Mutating a nanobody against a tail assembly chaperone

The target was a tail assembly chaperone: MRGQINLSLSDGKVIPLRFCTWSLKRFCKLQGIGPTQIGDALSGEDALDAIINLVRSAAEYPFYKEGKMPDFKEVDVCDWIDDMGGISSDKFKDIMAALSDSMNSGIEQPQTTSTEDGEVKKN

The starting nanobody, numbered sequentially along its chain, was: QVQLQESGGGLVQAGGSLRLSCAAAGRTRGIAFMGWFRQAPGKEREFVGTMLPSLGVTYYADSVKGRFIISRDNAKNTVYLQMNSLKPEDTAVYYCAAASVLLDSERNADYWGQGTQVTVSS

Here is the predicted structure of the unmutated complex.
Amino acid sequence: MRGQINLSLSDGKVIPLRFCTWSLKRFCKLQGIGPTQIGDALSGEDALDAIINLVRSAAEYPFYKEGKMPDFKEVDVCDWIDDMGGISSDKFKDIMAALSDSMNSGIEQPQTTSTEDGEVKKN
Amino acid sequence: QVQLQESGGGLVQAGGSLRLSCAAAGRTRGIAFMGWFRQAPGKEREFVGTMLPSLGVTYYADSVKGRFIISRDNAKNTVYLQMNSLKPEDTAVYYCAAASVLLDSERNADYWGQGTQVTVSS
Repeated sequence: MRGQINLSLSDGKVIPLRFCTWSLKRFCKLQGIGPTQIGDALSGEDALDAIINLVRSAAEYPFYKEGKMPDFKEVDVCDWIDDMGGISSDKFKDIMAALSDSMNSGIEQPQTTSTEDGEVKKN
Repeated sequence: QVQLQESGGGLVQAGGSLRLSCAAAGRTRGIAFMGWFRQAPGKEREFVGTMLPSLGVTYYADSVKGRFIISRDNAKNTVYLQMNSLKPEDTAVYYCAAASVLLDSERNADYWGQGTQVTVSS
């Protein structure tokens, strides 16, 4: 499933993460930004906060979908990141890949007349 | 809009080293990741490595881990690819790319450079 990834902790606990419209909206609220500013957040002085809030918002989604409060705090999210080997780990790269996949909507995209070296349609 | 310009390509003998540069110009605000892809003749373009400069985080394809190093010069909006222990299979056109989110697939790239040829001879 696009945007879905499970975070497997060393103690066997599994934290489901869902990158979707809801978690992106939640992330923007936590970060105090609009949806067009995600790149600004990741490239700026608040980049670590942005990374933490991306994971946090994705982890909160299953709780809010069931009408529950999350059972974890921000510091727990930081502990999860450390448990997987930190933000430089291949495990963390997979989490960021799930985010990127969720932002590239659609299951299949027709090949456009623009080449792979051509125009980027994002402004 | 962002323009990316690669430089530093050329001919090098196997076992040698080469350093590529990618300079970003224009509206670079919101660019979080910069990275490198390559395309050998008759093959699909493949991921080489990417960097999140704000935190100094790099990710590499398995085929280049330990041999290639991505670095940057913040003052010049420039990202480098230091290629060591080069092999003939590293022969390809190398492309710089930039994105607002993780840049590990060409689908995620928002901007591309024109490419620079690297040829590794036996």

All structures and binding outcomes here were computed predictions, not laboratory measurements.

The first variant, p.Ser54Gln + p.Val101Ile + p.Asp110Arg, was predicted to bind better than the starting nanobody. In CDR2, Ser54 had hydrogen-bonded to the backbone of target Leu42. The longer glutamine bonded to the backbone of target Gly44 instead and reached Ala47, as the binder settled into a new position. In CDR3, Ile101 kept valine's contacts with target Ser100 and Met103, while position 110 had no lasting contact before or after. Glutamine's reach may have helped, though it was not tested alone. This became the working design.

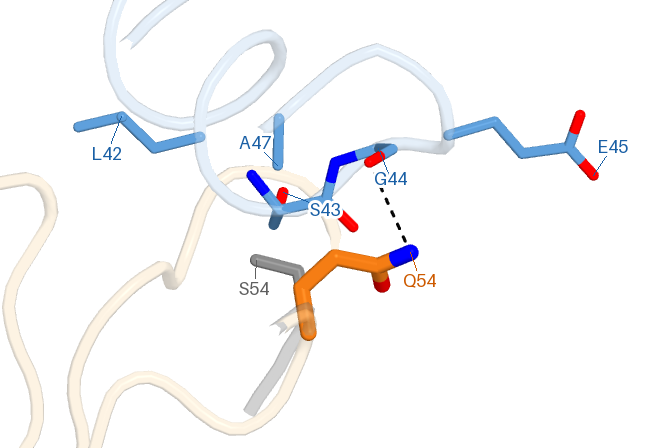
The p.Ser54Gln mutation beside target Leu42, Ser43, Gly44 and Ala47, with the old side chain gray, the new one orange and the target blue. These views use one predicted model apiece and draw its polar contacts as dashes; the text follows the consensus of the predictions, so the two can differ.

Adding p.Gln54His + p.Ser100Thr + p.Glu106Asn made the nanobody far less likely to bind, by the model. Gln54 had lain along target Ser43, Gly44 and Ala47, binder Ser100 had grazed target Gly39 and Leu42, and Glu106 had rested against target Lys121. The variant could not be placed reliably, leaving the cause unclear, and it was dropped.

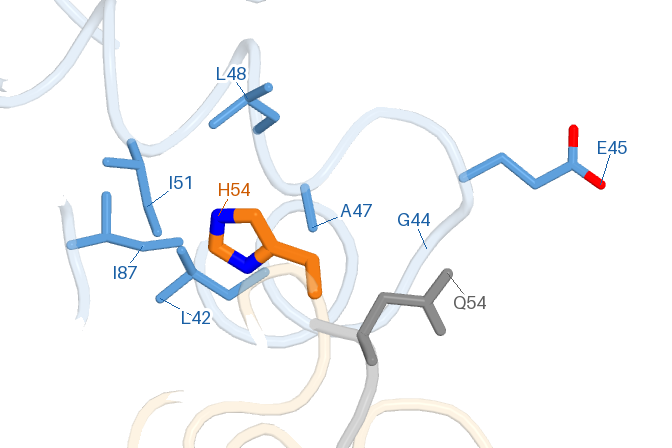
The p.Gln54His mutation, overlaid on the earlier pose, with target Leu42, Gly44 and Ala47.

The combination p.Leu52Phe + p.Thr58Ala + p.Leu102Phe was predicted to improve binding. Phe52 in CDR2 kept leucine's contact with target Leu42 and added Ile51. Phe102 in CDR3 still met target Met96, Ala97 and Ser100, and now also lay against Lys93. The larger rings probably covered more nonpolar surface on these helices. Ala58 gave up only a faint contact with target Ser88. As the binder moved, its Tyr60 gained a backbone hydrogen bond to target Lys93 and its Phe33 drew back from Met96. All three mutations were kept.

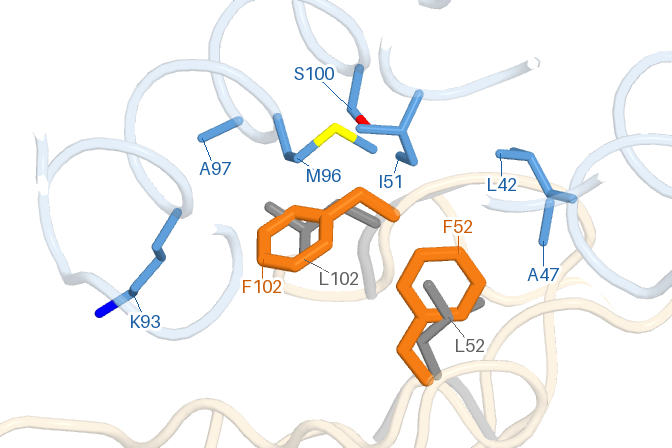
The p.Leu102Phe and p.Leu52Phe mutations with target Leu42, Ile51, Lys93, Met96 and Ala97.

With p.Arg29Ser + p.Gln54Ser + p.Ser100Arg, the nanobody was expected to be a much weaker binder. In CDR1, serine could not replace the salt bridge from Arg29 to target Asp40. Ser54 still bonded to the target backbone but fell short of Ala47, and Arg100 only brushed target Gly39. The Tyr60 bond also disappeared. Shortening two contacting side chains was a plausible cause, and the working design stood.

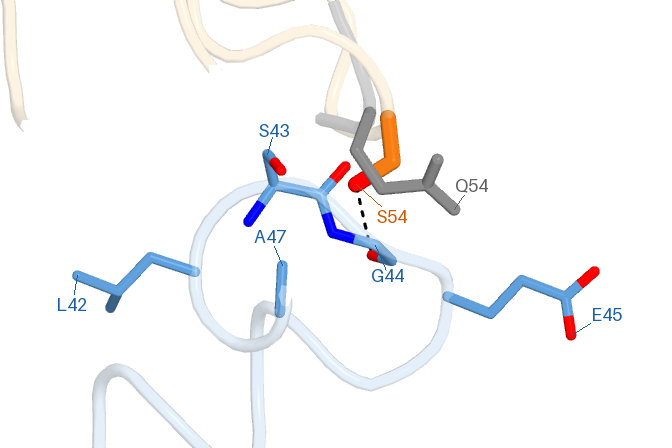
The p.Gln54Ser mutation beside target Ser43, Gly44 and Ala47.

Next, p.Ile31Gln + p.Tyr59Glu + p.Asn108Asp was predicted to impair binding severely. Ile31 had hardly touched the target, but Tyr59 had bonded to the backbone of target Ile87 and rested on Ser88 and Lys93, while Asn108 had bonded to target Asn104. Trading a well-seated ring for a charge may have been costly, although no dependable structure emerged to show it. The variant was discarded.

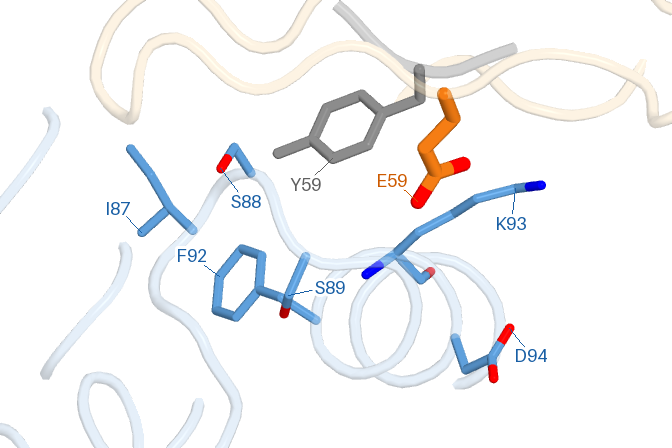
The p.Tyr59Glu mutation, overlaid on the earlier pose, with target Ile87, Ser88, Phe92 and Lys93.

The variant p.Gly30Asp + p.Leu55Met + p.Phe102Ile was predicted to bind far worse. Gly30's backbone bond to target Asp40 vanished, perhaps because the two aspartates repelled each other. Ile102 only skimmed the helix that phenylalanine had covered. Met55 added target Leu48 and Ile51 to leucine's contacts, but in the shifted complex binder Ala32 and Gln54 lost contacts too. None of these mutations was kept.

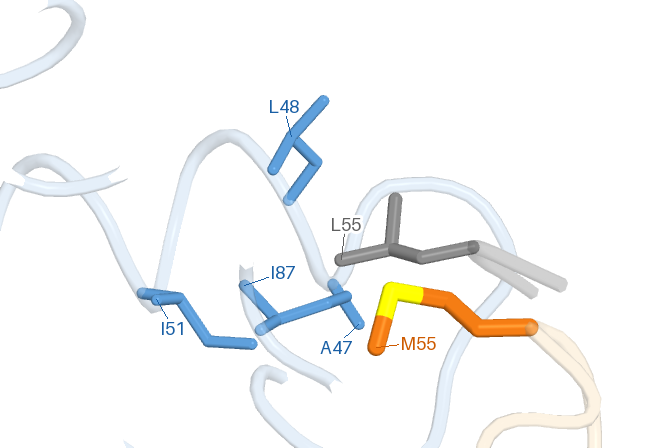
The p.Leu55Met mutation among target Ala47, Leu48, Ile51 and Ile87.

The pair p.Val57Thr + p.Asn108Thr was expected to enhance affinity. Thr57 in CDR2, similar in shape to valine, stayed against target Ile87 and Ser88, and Thr108 in CDR3 preserved the hydrogen bond to target Asn104. The one new contact was indirect, between binder Tyr59 and target Phe92, so the contacts offered only a partial explanation. Both threonines joined the working design.

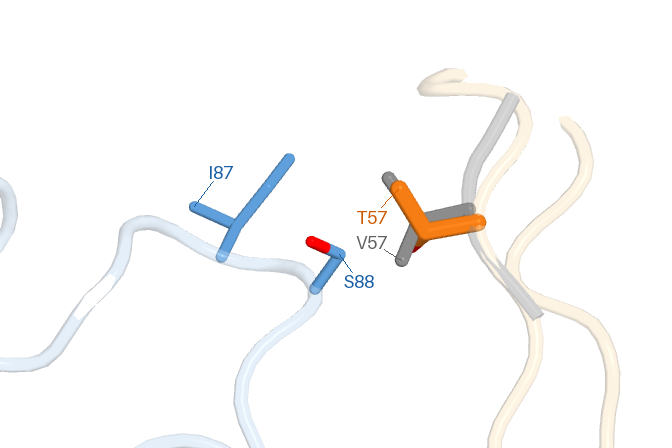
The p.Val57Thr mutation beside target Ile87 and Ser88.

Introducing p.Phe52Leu + p.Phe102Ile + p.Arg107Tyr was expected to reduce affinity sharply. Leu52 scarcely reached target Leu42 and Ile51, and Ile102 lost target Lys93, Ala97 and the backbone bond to Ser100. Arg107 had bonded to the backbone of target Asn104, whereas tyrosine found no stable partner, and neighboring Thr108 lost its bond as well. Several parts of the interface loosened together, so no single mutation could be blamed. The variant was set aside.

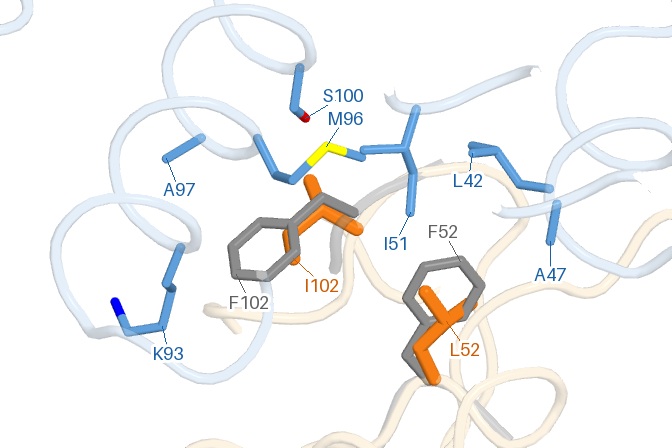
The p.Phe102Ile and p.Phe52Leu mutations with target Leu42, Ile51, Met96 and Ser100.

A nanobody carrying p.Arg29Lys + p.Ile101Leu was less likely to bind, by the model. Lys29 still touched target Asp40 but formed no salt bridge, and Leu101 held target Met103 while losing Ser100. The binder moved, shedding hydrogen bonds at Tyr60, Arg107 and Thr108. Side-chain shape apparently mattered even with charge and hydrophobicity preserved, and Arg29 and Ile101 stayed.

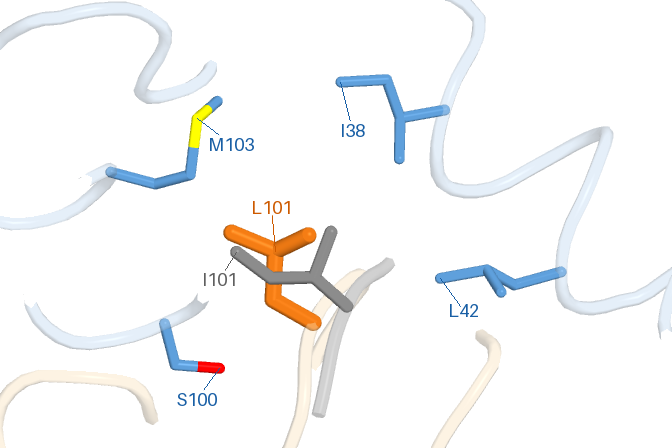
The p.Ile101Leu mutation with target Ile38, Leu42, Ser100 and Met103.

For p.Gly30Glu + p.Arg107Ala + p.Thr108Gln, the prediction was much worse binding. Glu30 lost glycine's bond to target Asp40, and the adjacent Arg29 salt bridge broke as the binder repositioned. Ala107 barely reached target Asn104, while Gln108 left that residue for target Ser100 and Asp101. Those new contacts seemingly could not offset the losses, and the working design was unchanged.

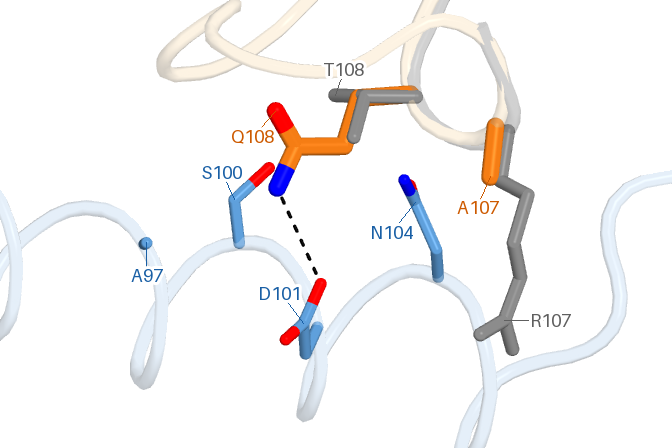
The p.Arg107Ala and p.Thr108Gln mutations, with the old binder overlaid on the new pose, near target Ser100, Asp101 and Asn104.

Combining p.Phe52Leu + p.Thr108Asp was predicted to impair binding greatly. Asp108 kept the bond to target Asn104 and added one to Ser100, but Leu52 made only glancing contact with target Leu42 and Ile51. Binder Tyr59 also lost target Phe92, and Tyr60 its bond to Lys93. Thinner packing, an acid placed near target Asp101, or both could have been responsible. Neither mutation was carried forward.

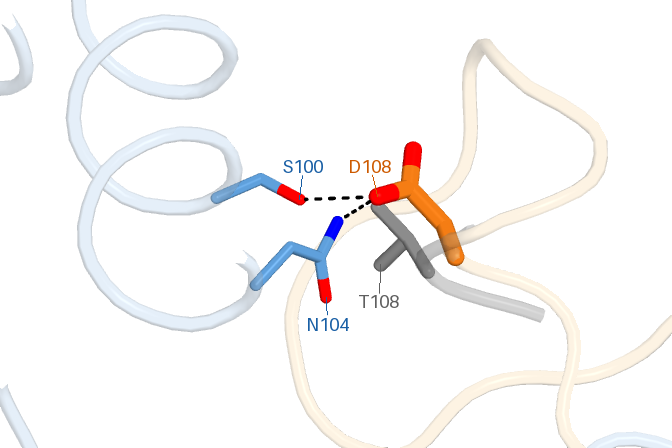
The p.Thr108Asp mutation beside target Ser100 and Asn104.

After p.Phe33Asp + p.Phe102Tyr, the model rated the nanobody far less likely to bind. Phe33 in CDR1 had sat loosely by target Leu42 and Met96, nonpolar company that would probably suit aspartate poorly. Tyrosine added a hydroxyl to the ring that had covered target Met96 and Ala97. Without a reliable pose, neither effect could be confirmed, and the variant was dropped.

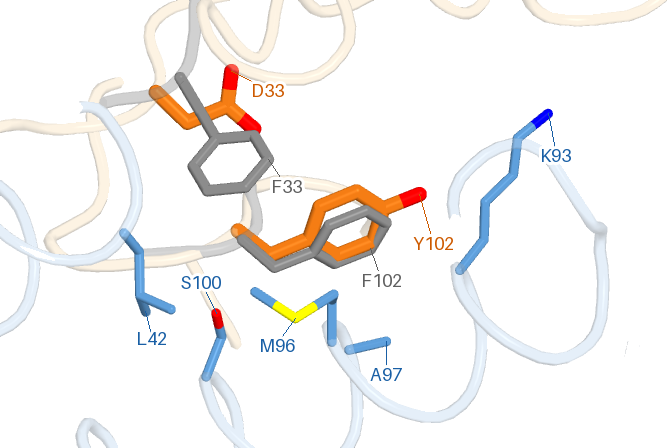
The p.Phe102Tyr and p.Phe33Asp mutations with target Leu42, Lys93, Met96 and Ala97.

The variant p.Ile31Val + p.Phe52Leu + p.Phe102Leu was expected to be a far weaker binder. Position 31 grazed target Ser43 with either side chain. Leu52 lost target Ile51 and Leu102 lost target Lys93, the very contacts the rings had added, and binder Tyr59 and Tyr60 each lost a contact too. This suggested that at least one of the phenylalanines mattered, and the working design stayed as it was.

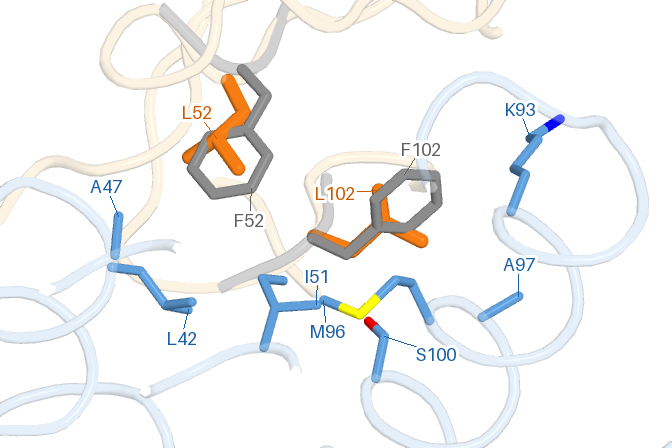
The p.Phe102Leu and p.Phe52Leu mutations with target Leu42, Ile51, Lys93 and Met96.

The set p.Gly30Arg + p.Asp104Tyr + p.Thr108Val was expected to reduce affinity and was not kept. Binder Asp104 had only brushed target Ala97, whereas Tyr104 spread across Ala97, Ser100 and Asp101 and bonded to the last. Val108, lacking a hydroxyl, could no longer bond to target Asn104, and both Arg29 and position 30 lost their bonds to target Asp40. Positive and negative replacements for Gly30 had now displaced CDR1 similarly, suggesting a need for glycine's small size or flexibility.

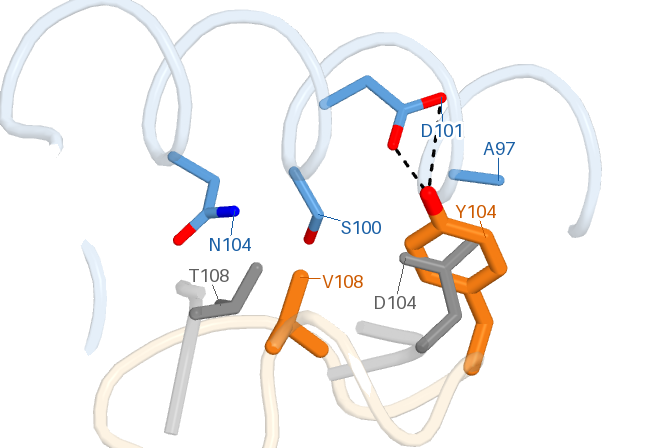
The p.Asp104Tyr and p.Thr108Val mutations with target Ala97, Ser100, Asp101 and Asn104.

With p.Gln54Ser + p.Ile101Val + p.Thr108Asp, the nanobody was predicted to bind much worse. Ser54 held target Ser43 but lost Gly44 and Ala47. Val101 exchanged target Ser100 for Leu99, and Asp108 kept the bond to target Asn104. Binder Tyr59 and Tyr60 again lost their contacts with target Phe92 and Lys93. The result fitted a preference for glutamine at 54 and a neutral residue at 108 without separating them, and the variant was discarded.

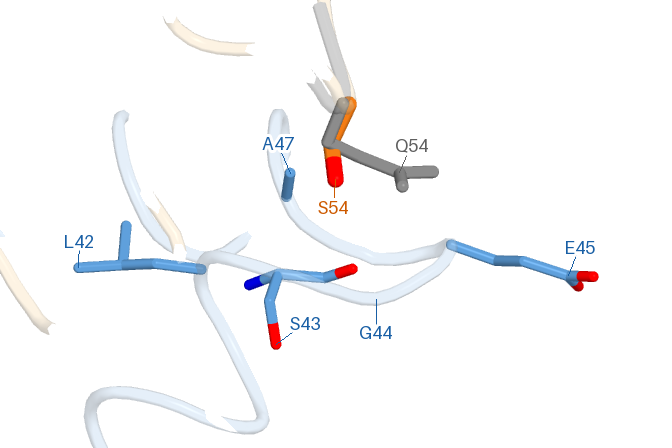
The p.Gln54Ser mutation with target Leu42, Ser43, Gly44 and Ala47.

The best design overall carried p.Leu52Phe + p.Ser54Gln + p.Val57Thr + p.Thr58Ala + p.Val101Ile + p.Leu102Phe + p.Asn108Thr + p.Asp110Arg. It had a confidently modelled interface and was predicted to bind far better than the starting nanobody.

Its sequence was: QVQLQESGGGLVQAGGSLRLSCAAAGRTRGIAFMGWFRQAPGKEREFVGTMFPQLGTAYYADSVKGRFIISRDNAKNTVYLQMNSLKPEDTAVYYCAAASIFLDSERTARYWGQGTQVTVSS

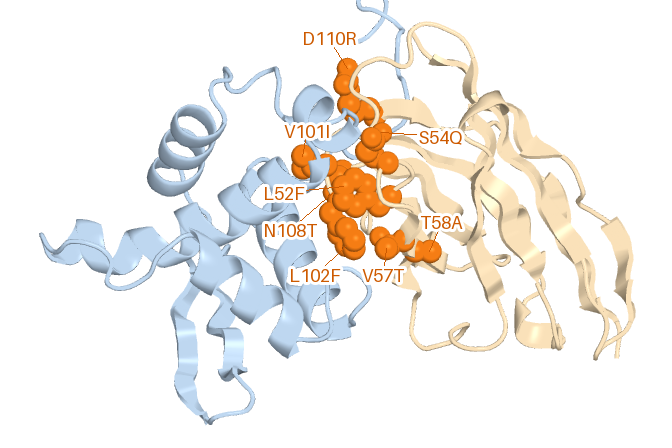
The final complex, with the target pale blue, the binder pale orange and side chains that differ from the start as orange spheres.

Against this target, the predictions favored aromatic packing: binder Phe52 on target Leu42 and Ile51, Phe102 on target Lys93, Met96 and Ala97, and Tyr59 on target Ile87, Ser88, Phe92 and Lys93. Binder Leu55 and Ile101 supplied further nonpolar contact, with Thr57 beside target Ile87 and Ser88. Around these, the model preferred well-placed polar links: Arg29 and the Gly30 backbone to target Asp40, Gln54 to the backbone of target Gly44, and Arg107 and Thr108 to target Asn104.

The predictions disfavored variants with smaller aliphatic residues at 52 or 102, a charged side chain at 30, a replacement for Arg29 or Arg107, or an acid at 33, 59 or 108. Because mutations always came in groups, each of these preferences remained an inference. Extra contacts at one position generally did not improve predicted binding when they came at the cost of these anchors.